Interviewer: A histidine stands out among the glutamates at this site on the target, a YueH family protein from Salinicoccus. The binder is a nanobody, and both chains are numbered sequentially, without an antibody numbering scheme.

The target sequence is: MFQTTSSIEGQSMPVFIQEAHSRGTFIISLPDIHFSIEYPQSLTSEEQIETLVLHLFSMMDENQAEAVARDIVHAISRK

The starting nanobody is: QVQLVESGGGLVQAGGSLRLSCGASGTIFDISYNGWYRQASGKQRELVASILGAERIKYADSVKGRFTISRDNAKNTVYLQMNSLKPEDTAVYYCKAFTIDGNTLYEYWGQGTQVTVSS

Here is the predicted structure of the unmutated complex.
């Protein structure tokens, strides 16, 4: 598990990223907004962005959802 | 169980058009993401076009202006209209869908349909 941050309306929020090795998935959590999702590690970076945006749409506007999604996926790529 | 079935592939001359269809079988209509991917012989599979929800559409740069993804909600079918086809579009085309059940994403792939563009 590792942690990064993302900005939502100018507020820095923790993002927790777990690798579920036995399942081959990432588990992504932003507890401050009660968000979590699990998806396959085999997804390309673009697919991961779309998956995160899909789940974040109900909580924020699309531009914010995309920015948060790109922050998360960038952190995964640098790991 | 969701199964994706592609159709509409075939042999076509350069400059021609094909329309690919992808239907979902089963009772799941909660598919929020559909993507078309292609894999040419000896190459990695690549995203061609995707549609998320009603209005978020993306295309690979190599197909922008020539290919159009669309969805018919009444038929629960996604389409890829391919115009101005080039030999480099030759590939097996795959339909993909995502569903989310609780906090878990599930992905589904079709079997693929061959598109061959001759000069």
């Amino acid at each position: 598990m590792f942690q990064t941050t993302s900005s939502i309306e100018g507020q820095s929020m923790p993002v927790f990223i777990q690798e579920a090795h036995s399942r081959g998935t990432f588990i992504i959590s932003l507890p401050d907004i009660h968000f979590s999702i699990e998806y396959p590690q085999s997804l390309t970076s673009e697919e991961q962005i779309e998956t995160l945006v899909l789940h974040l749409f109900s909580m924020m506007d699309e531009n914010q959802a995309e920015a948060v999604a790109r922050d998360i996926v960038h952190a995964i790529s640098r790991k | 169980q969701v199964q994706l079935v592609e159709s509409g592939g075939g042999l076509v001359q350069a400059g021609g058009s094909l329309r690919l269809s992808c239907g979902a079988s089963g009772t799941i209509f909660d598919i929020s993401y559909n993507g078309w991917y292609r894999q040419a012989s000896g190459k990695q599979r690549e995203l061609v076009a995707s549609i998320l929800g009603a209005e978020r559409i993306k295309y690979a740069d190599s197909v922008k202006g020539r290919f159009t993804i669309s969805r018919d909600n009444a038929k629960n079918t996604v389409y890829l209209q391919m115009n101005s086809l080039k030999p480099e579009d030759t590939a097996v085309y795959y339909c993909k869908a995502f569903t989310i059940d609780g906090n878990t994403l599930y992905e589904y792939w079709g079997q693929g349909t061959q598109v061959t563009v001759s000069s």

What surrounds that histidine?

Designer: The target's H55 lies in a helical region rich in acidic side chains, near a strand running from S36 to P40 and a loop carrying L43. All the structures and binding outcomes here are computed predictions, and none has been measured. Each trial is compared with the baseline, the best design so far.

Interviewer: The first trial is Y33F, in the nanobody's CDR1. What happens?

Designer: It is a predicted loss. The replacement keeps the aromatic ring and removes its hydroxyl. Neither the starting design nor this variant settles into a reliable position on the target, so I can't tie the loss to a contact.

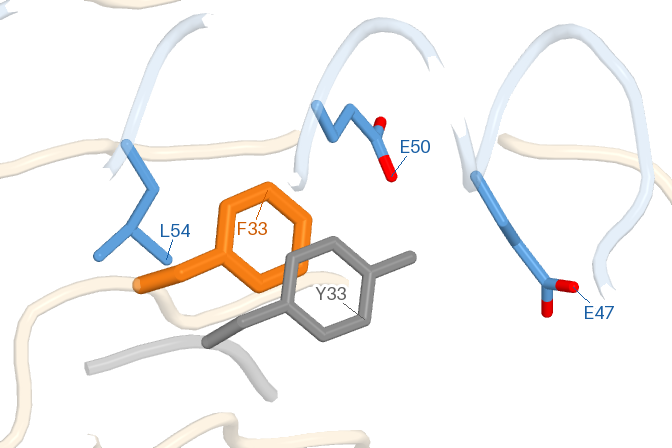
Y33F is shown near the target's E47, E50 and L54, with the old side chain in gray, the new one in orange and target residues in blue. Here and below, any dashes link polar atoms that lie close in one sampled model; the text follows the consensus of the predictions, so the two can differ.

Interviewer: What about F98I and L105I together, both in CDR3?

Designer: The pair is predicted to weaken binding. Both positions stay hydrophobic but now branch close to the backbone. The placement remains uncertain, and either replacement could be responsible.

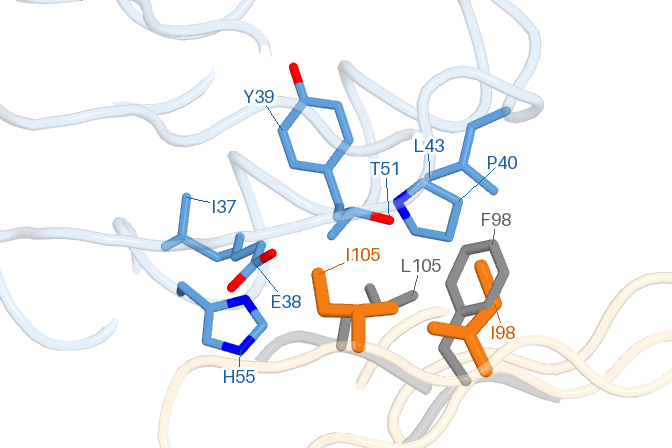
F98I and L105I are shown with target residues including I37, Y39, L43 and T51.

Interviewer: And R56Y, in CDR2?

Designer: Predicted affinity falls. Giving up a positive charge could be costly against such an acidic surface, but that is only an inference, since neither version has a dependable modelled interface.

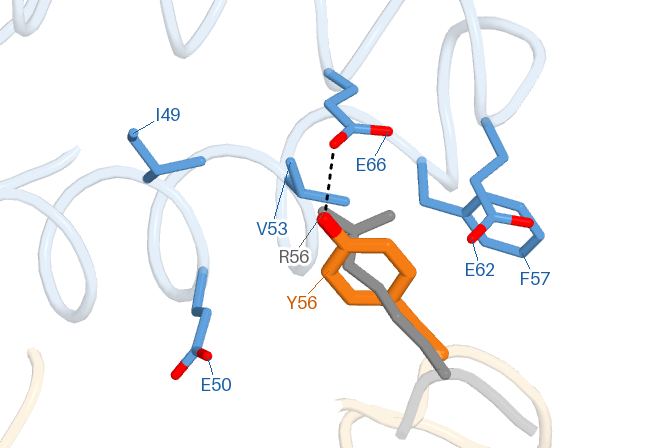
R56Y is shown with target residues including E50, V53, E62 and E66.

Interviewer: How does F98Y fare on its own?

Designer: It is a poorer predicted binder. It adds a hydroxyl to an already bulky CDR3 side chain, and the model still can't place the nanobody with confidence.

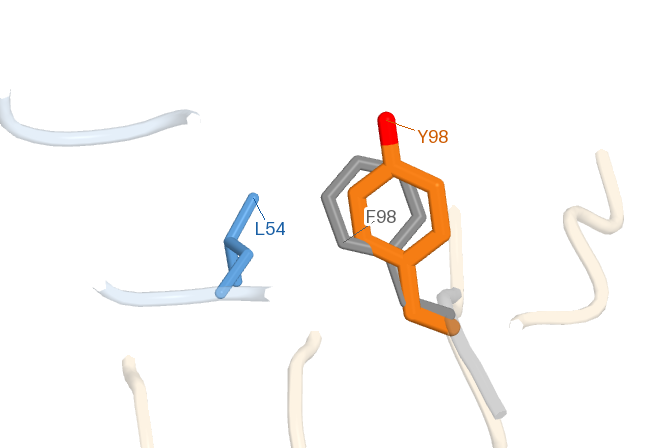
F98Y is shown near the target's L54, with the old binder laid onto the new pose.

Interviewer: Suppose Y33H in CDR1 is paired with N103S in CDR3?

Designer: That gives a predicted loss. Both side chains become smaller while keeping polar groups. There are no trustworthy contacts to explain the result, and the starting design remains the baseline.

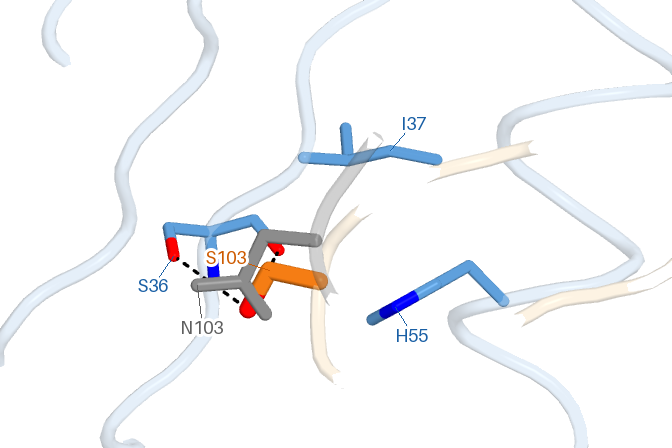
N103S is shown with the target's S36, I37 and H55.

Interviewer: What does F98L do?

Designer: It is predicted to strengthen binding. The nanobody now has a credible position on the target, with its L98 resting against the target's L43. Leucine is hydrophobic like phenylalanine, but smaller and not flat, so it may fit where the rings do not. F98L is carried forward as the baseline.

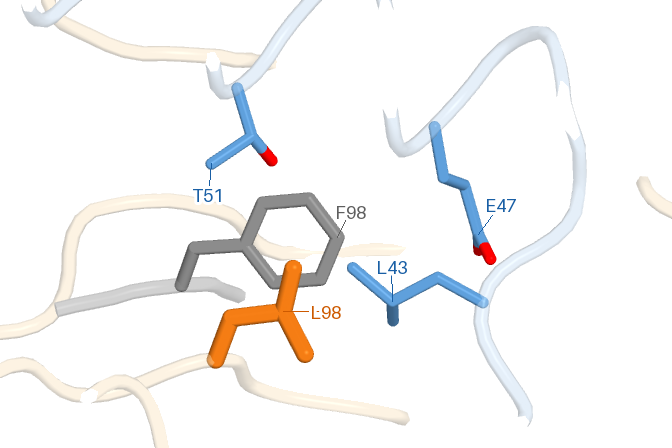
F98L is shown with the target's L43, E47 and T51.

Interviewer: Next come S32A in CDR1 and I100V in CDR3.

Designer: This variant is predicted to bind more weakly. In the baseline, the nanobody's S32 grazes the target's L54, and its I100 just reaches the target's H55. With both trimmed, the placement becomes unreliable again. Such faint contacts don't readily explain that, and I can't separate the two replacements.

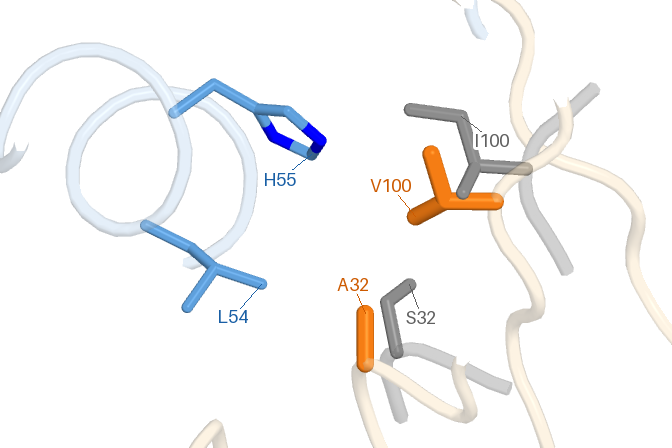
S32A and I100V are shown with the target's L54 and H55.

Interviewer: What about I100S with L105V, both in CDR3?

Designer: Predicted affinity rises. Where isoleucine only brushed the target's H55, the nanobody's S100 forms a hydrogen bond to it, a natural pairing of a hydroxyl with a histidine ring. Its V105 keeps leucine's contacts with the target's I37, Y39 and T51, along with a backbone-to-backbone hydrogen bond to E38, and also meets P40.

The nanobody's N103 loses a hydrogen bond to the target's S36, but the pair comes out ahead. This trial alone can't divide the credit, and both replacements join F98L in the baseline.

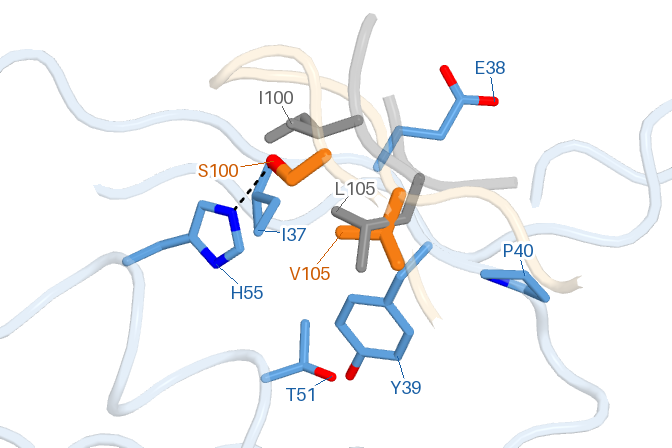
I100S and L105V are shown with target residues including I37, E38, Y39, P40 and H55.

Interviewer: How does the design respond to K96W, in CDR3?

Designer: Predicted binding is about the same. The nanobody's K96 forms a salt bridge with the target's E47, whereas tryptophan lies against that glutamate, and the nanobody's Y33 gains contact with the target's E50. The added packing may offset the lost charge pair. The baseline keeps lysine.

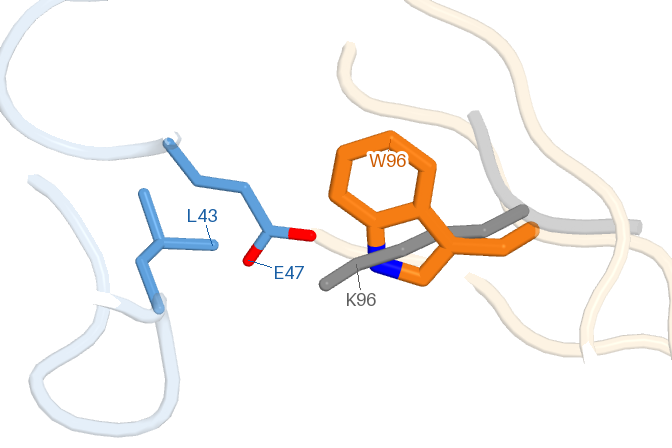
K96W is shown with the target's L43 and E47.

Interviewer: And V105L, which restores the original residue?

Designer: That is a predicted loss. Leucine keeps the contacts with the target's I37 and Y39 and the backbone bond to E38, but loses P40 and T51. The nanobody's S100 also loses its hydrogen bond to the target's H55, although its N103 now touches the target's S36.

So valine contributes in its own right when serine is at 100. Side chains that branch at the first carbon favor an extended backbone, which may help seat CDR3 along the target's strand.

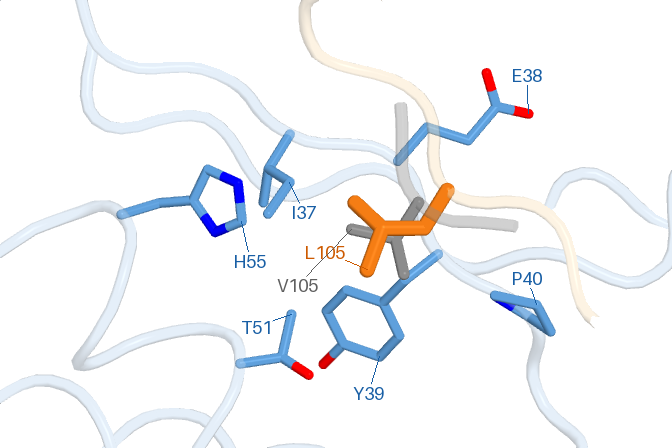
V105L is shown with target residues including I37, Y39, P40, T51 and H55.

Interviewer: What comes of L52H, in CDR2?

Designer: There is no clear change in predicted affinity. Histidine sits against the target's E50 much as leucine does, without hydrogen bonding to it. Elsewhere, the nanobody's N103 gains a hydrogen bond to the backbone of the target's S36, with no evident benefit. The baseline stands.

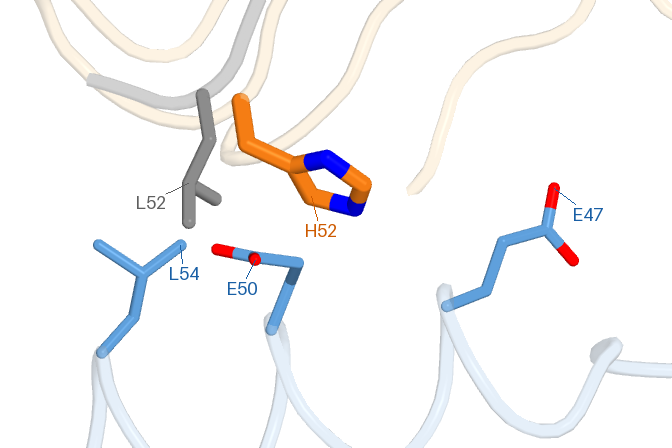
L52H is shown with the target's E47, E50 and L54.

Interviewer: Does K58R, also in CDR2, make a difference?

Designer: The prediction hardly moves. The nanobody's K58 lies against the target's E46 and forms salt bridges with E46 and E50. Arginine keeps the charge pairing but loses the close packing. It looks like an even exchange, and lysine stays.

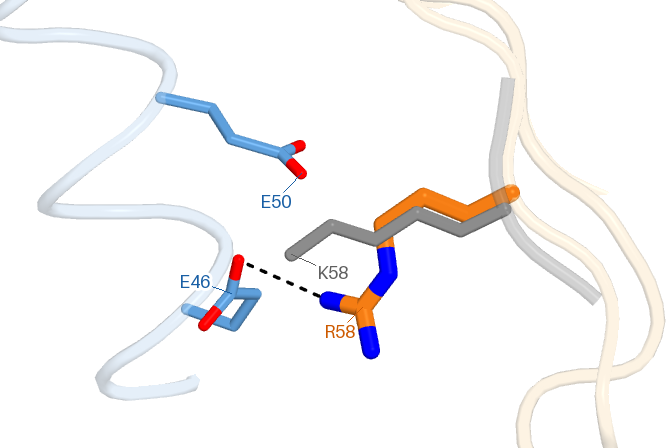
K58R is shown with the target's E46 and E50.

Interviewer: Now take L98V with S100D, in CDR3.

Designer: Predicted affinity falls sharply. The baseline's contacts from L98 to the target's L43 and from S100 to the target's H55 give way to an uncertain placement. Valine may be too short to reach, and aspartate brings negative charge toward an acidic target. Either or both could be the cause.

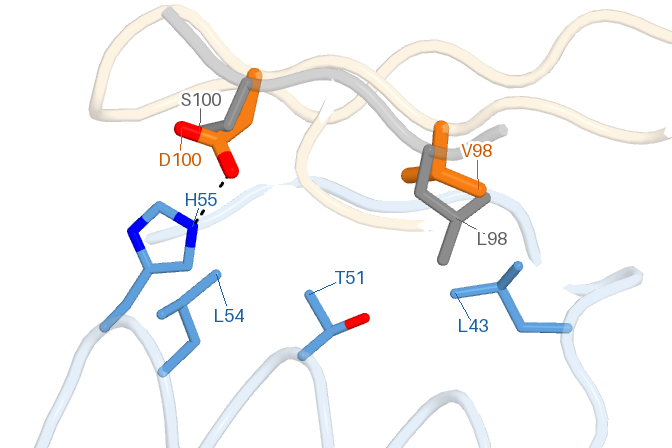
L98V and S100D are shown with the target's L43, T51, L54 and H55.

Interviewer: What about K58H, back in CDR2?

Designer: Predicted binding is essentially unchanged. Histidine makes no lasting contact with the target, so lysine's salt bridges to the target's E46 and E50 disappear at no clear cost. They may be worth little because they compete with water. Not every salt bridge in a model is holding the complex together. The baseline stays as it is.

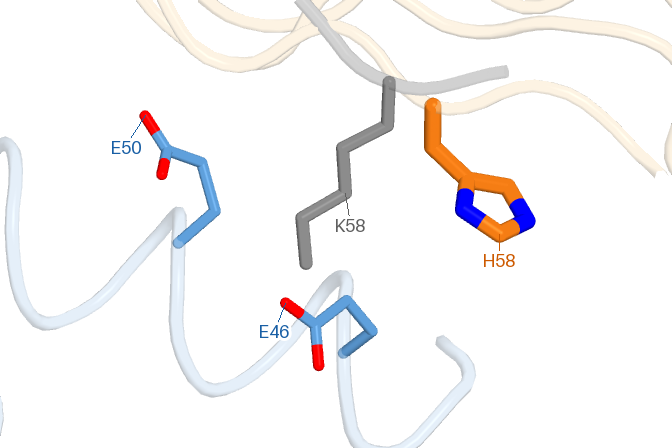
K58H is shown with the target's E46 and E50.

Interviewer: And V105I, in CDR3?

Designer: It is about level with the baseline in predicted affinity. Isoleucine preserves valine's contacts with the target's I37, Y39, P40 and T51 and the backbone bond to E38, while the nanobody's N103 gains contact with the target's S36.

Isoleucine has leucine's size but valine's branching, which suggests that shape matters more than size here. It also hints that F98I was the costly part of the earlier pairing with L105I, though that was a different baseline. Valine is retained.

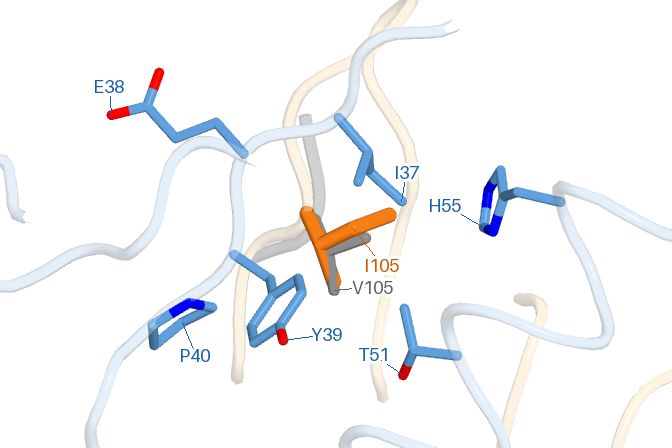
V105I is shown with target residues including I37, E38, Y39, P40 and T51.

Interviewer: How do L98Y and S100H do together in CDR3?

Designer: They make a much poorer predicted binder. Rings replace the leucine that meets the target's L43 and the serine that bonds to its H55, and the model no longer finds a convincing arrangement. Crowding is plausible, and tyrosine at 98 also fared poorly in the starting design, but the histidine's share is unknown.

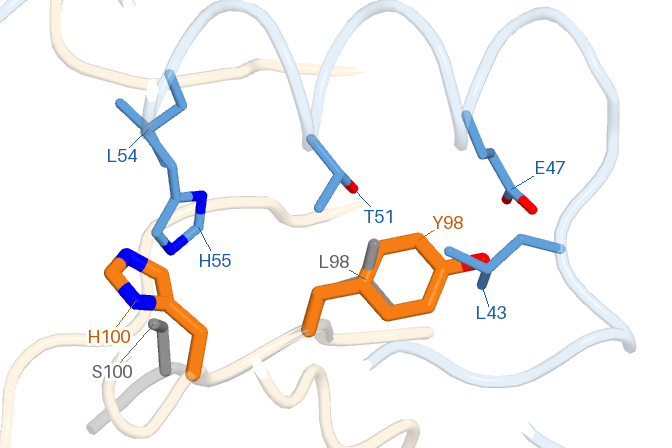
L98Y and S100H are shown with target residues including L43 and H55, with the variant laid onto the earlier design's pose.

Interviewer: What happens with R56E, in CDR2?

Designer: It is predicted to weaken binding. The nanobody's R56 forms a salt bridge with the target's E62. Glutamate loses that attraction and puts a negative charge close to the target's E50. Together with the predicted loss for R56Y, this suggests that positive charge is useful here, so arginine stays.

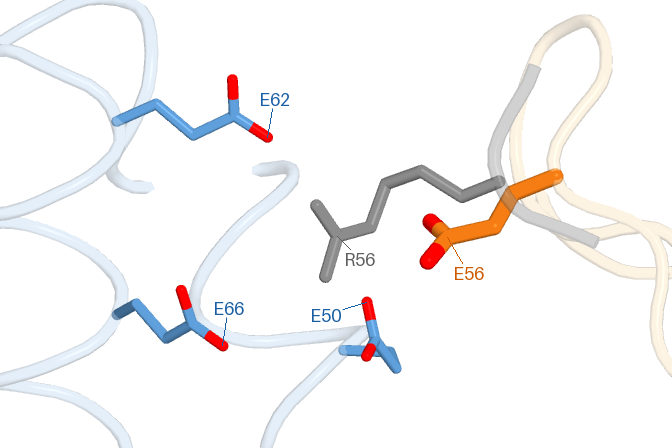
R56E is shown with the target's E50, E62 and E66.

Interviewer: Consider S32R in CDR1 with L98A in CDR3.

Designer: The result is a large predicted loss. The baseline's S32 only skims the target's L54, while its L98 nestles against the target's L43. The variant has no reliable placement. Alanine removes most of that hydrophobic side chain, and arginine may be too bulky at 32, but this trial can't tell those effects apart.

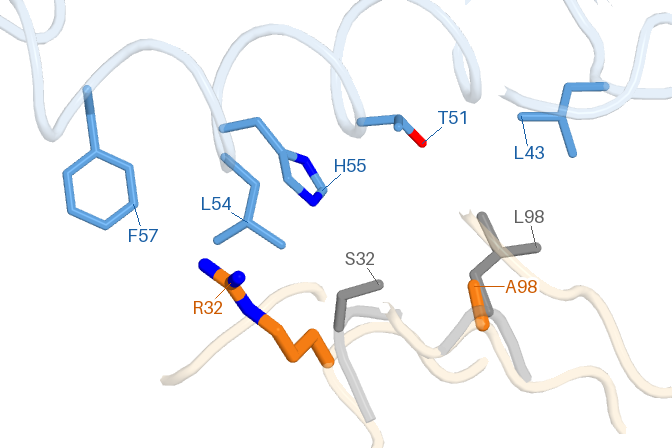
S32R and L98A are shown with target residues including L43 and L54, with the variant laid onto the earlier design's pose.

Interviewer: What does L52N do in CDR2?

Designer: It is predicted to bind much more tightly. Leucine merely rests against the target's E50, whereas asparagine hydrogen bonds to both its side chain and its backbone. Histidine is also polar but makes neither bond, so the reach and geometry of the amide probably matter.

The neighbors gain contacts too. The nanobody's Y33 now lies against the target's E50, and its R56 against the target's V53 and E62. L52N enters the baseline.

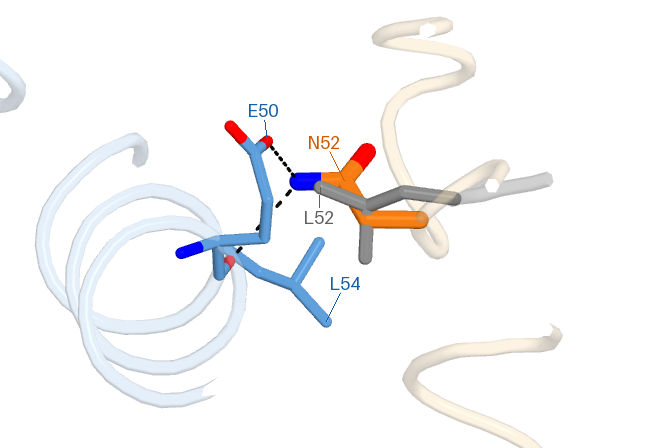
L52N is shown with the target's E50 and L54.

Interviewer: Which design comes out best overall?

Designer: The one carrying L52N, F98L, I100S and L105V. It is a far better predicted binder than the start, and its interface is modelled with confidence.

Its sequence is: QVQLVESGGGLVQAGGSLRLSCGASGTIFDISYNGWYRQASGKQRELVASINGAERIKYADSVKGRFTISRDNAKNTVYLQMNSLKPEDTAVYYCKALTSDGNTVYEYWGQGTQVTVSS

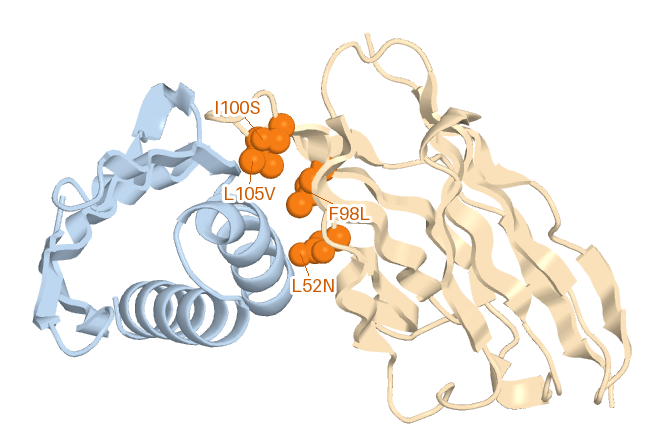
The whole final complex is shown with the target in pale blue, the binder in pale orange and the side chains that differ from the start as orange spheres.

Interviewer: What does this target want from a binder?

Designer: In CDR3, the predictions favor leucine at 98 against the target's L43, and a small hydroxyl at 100 to meet its H55. At 105 they favor valine or isoleucine against the target's I37, Y39 and P40, while the backbones of the nanobody's N103 and V105 pair with the target's E38. The nanobody's E107 adds a hydrogen bond to the target's S42, though no trial tests it.

On the acidic helices, they favor asparagine at 52 to bond with the target's E50, and arginine at 56, which in the final model forms salt bridges with the target's E50, E62 and E66. The nanobody's Y33 covers the target's E47 and E50, and its framework Y37 and CDR3 K96 also engage E47. Position 96 accepts tryptophan, and 58 accepts arginine or histidine. In the final model, the nanobody's K58 actually sits near a like charge, the target's R70.

The predictions argue against negative charge at 56, leucine at 105 and aromatic rings at 98. Shorter side chains at 98, and aspartate or histidine at 100, also look risky, although they appear only in paired replacements.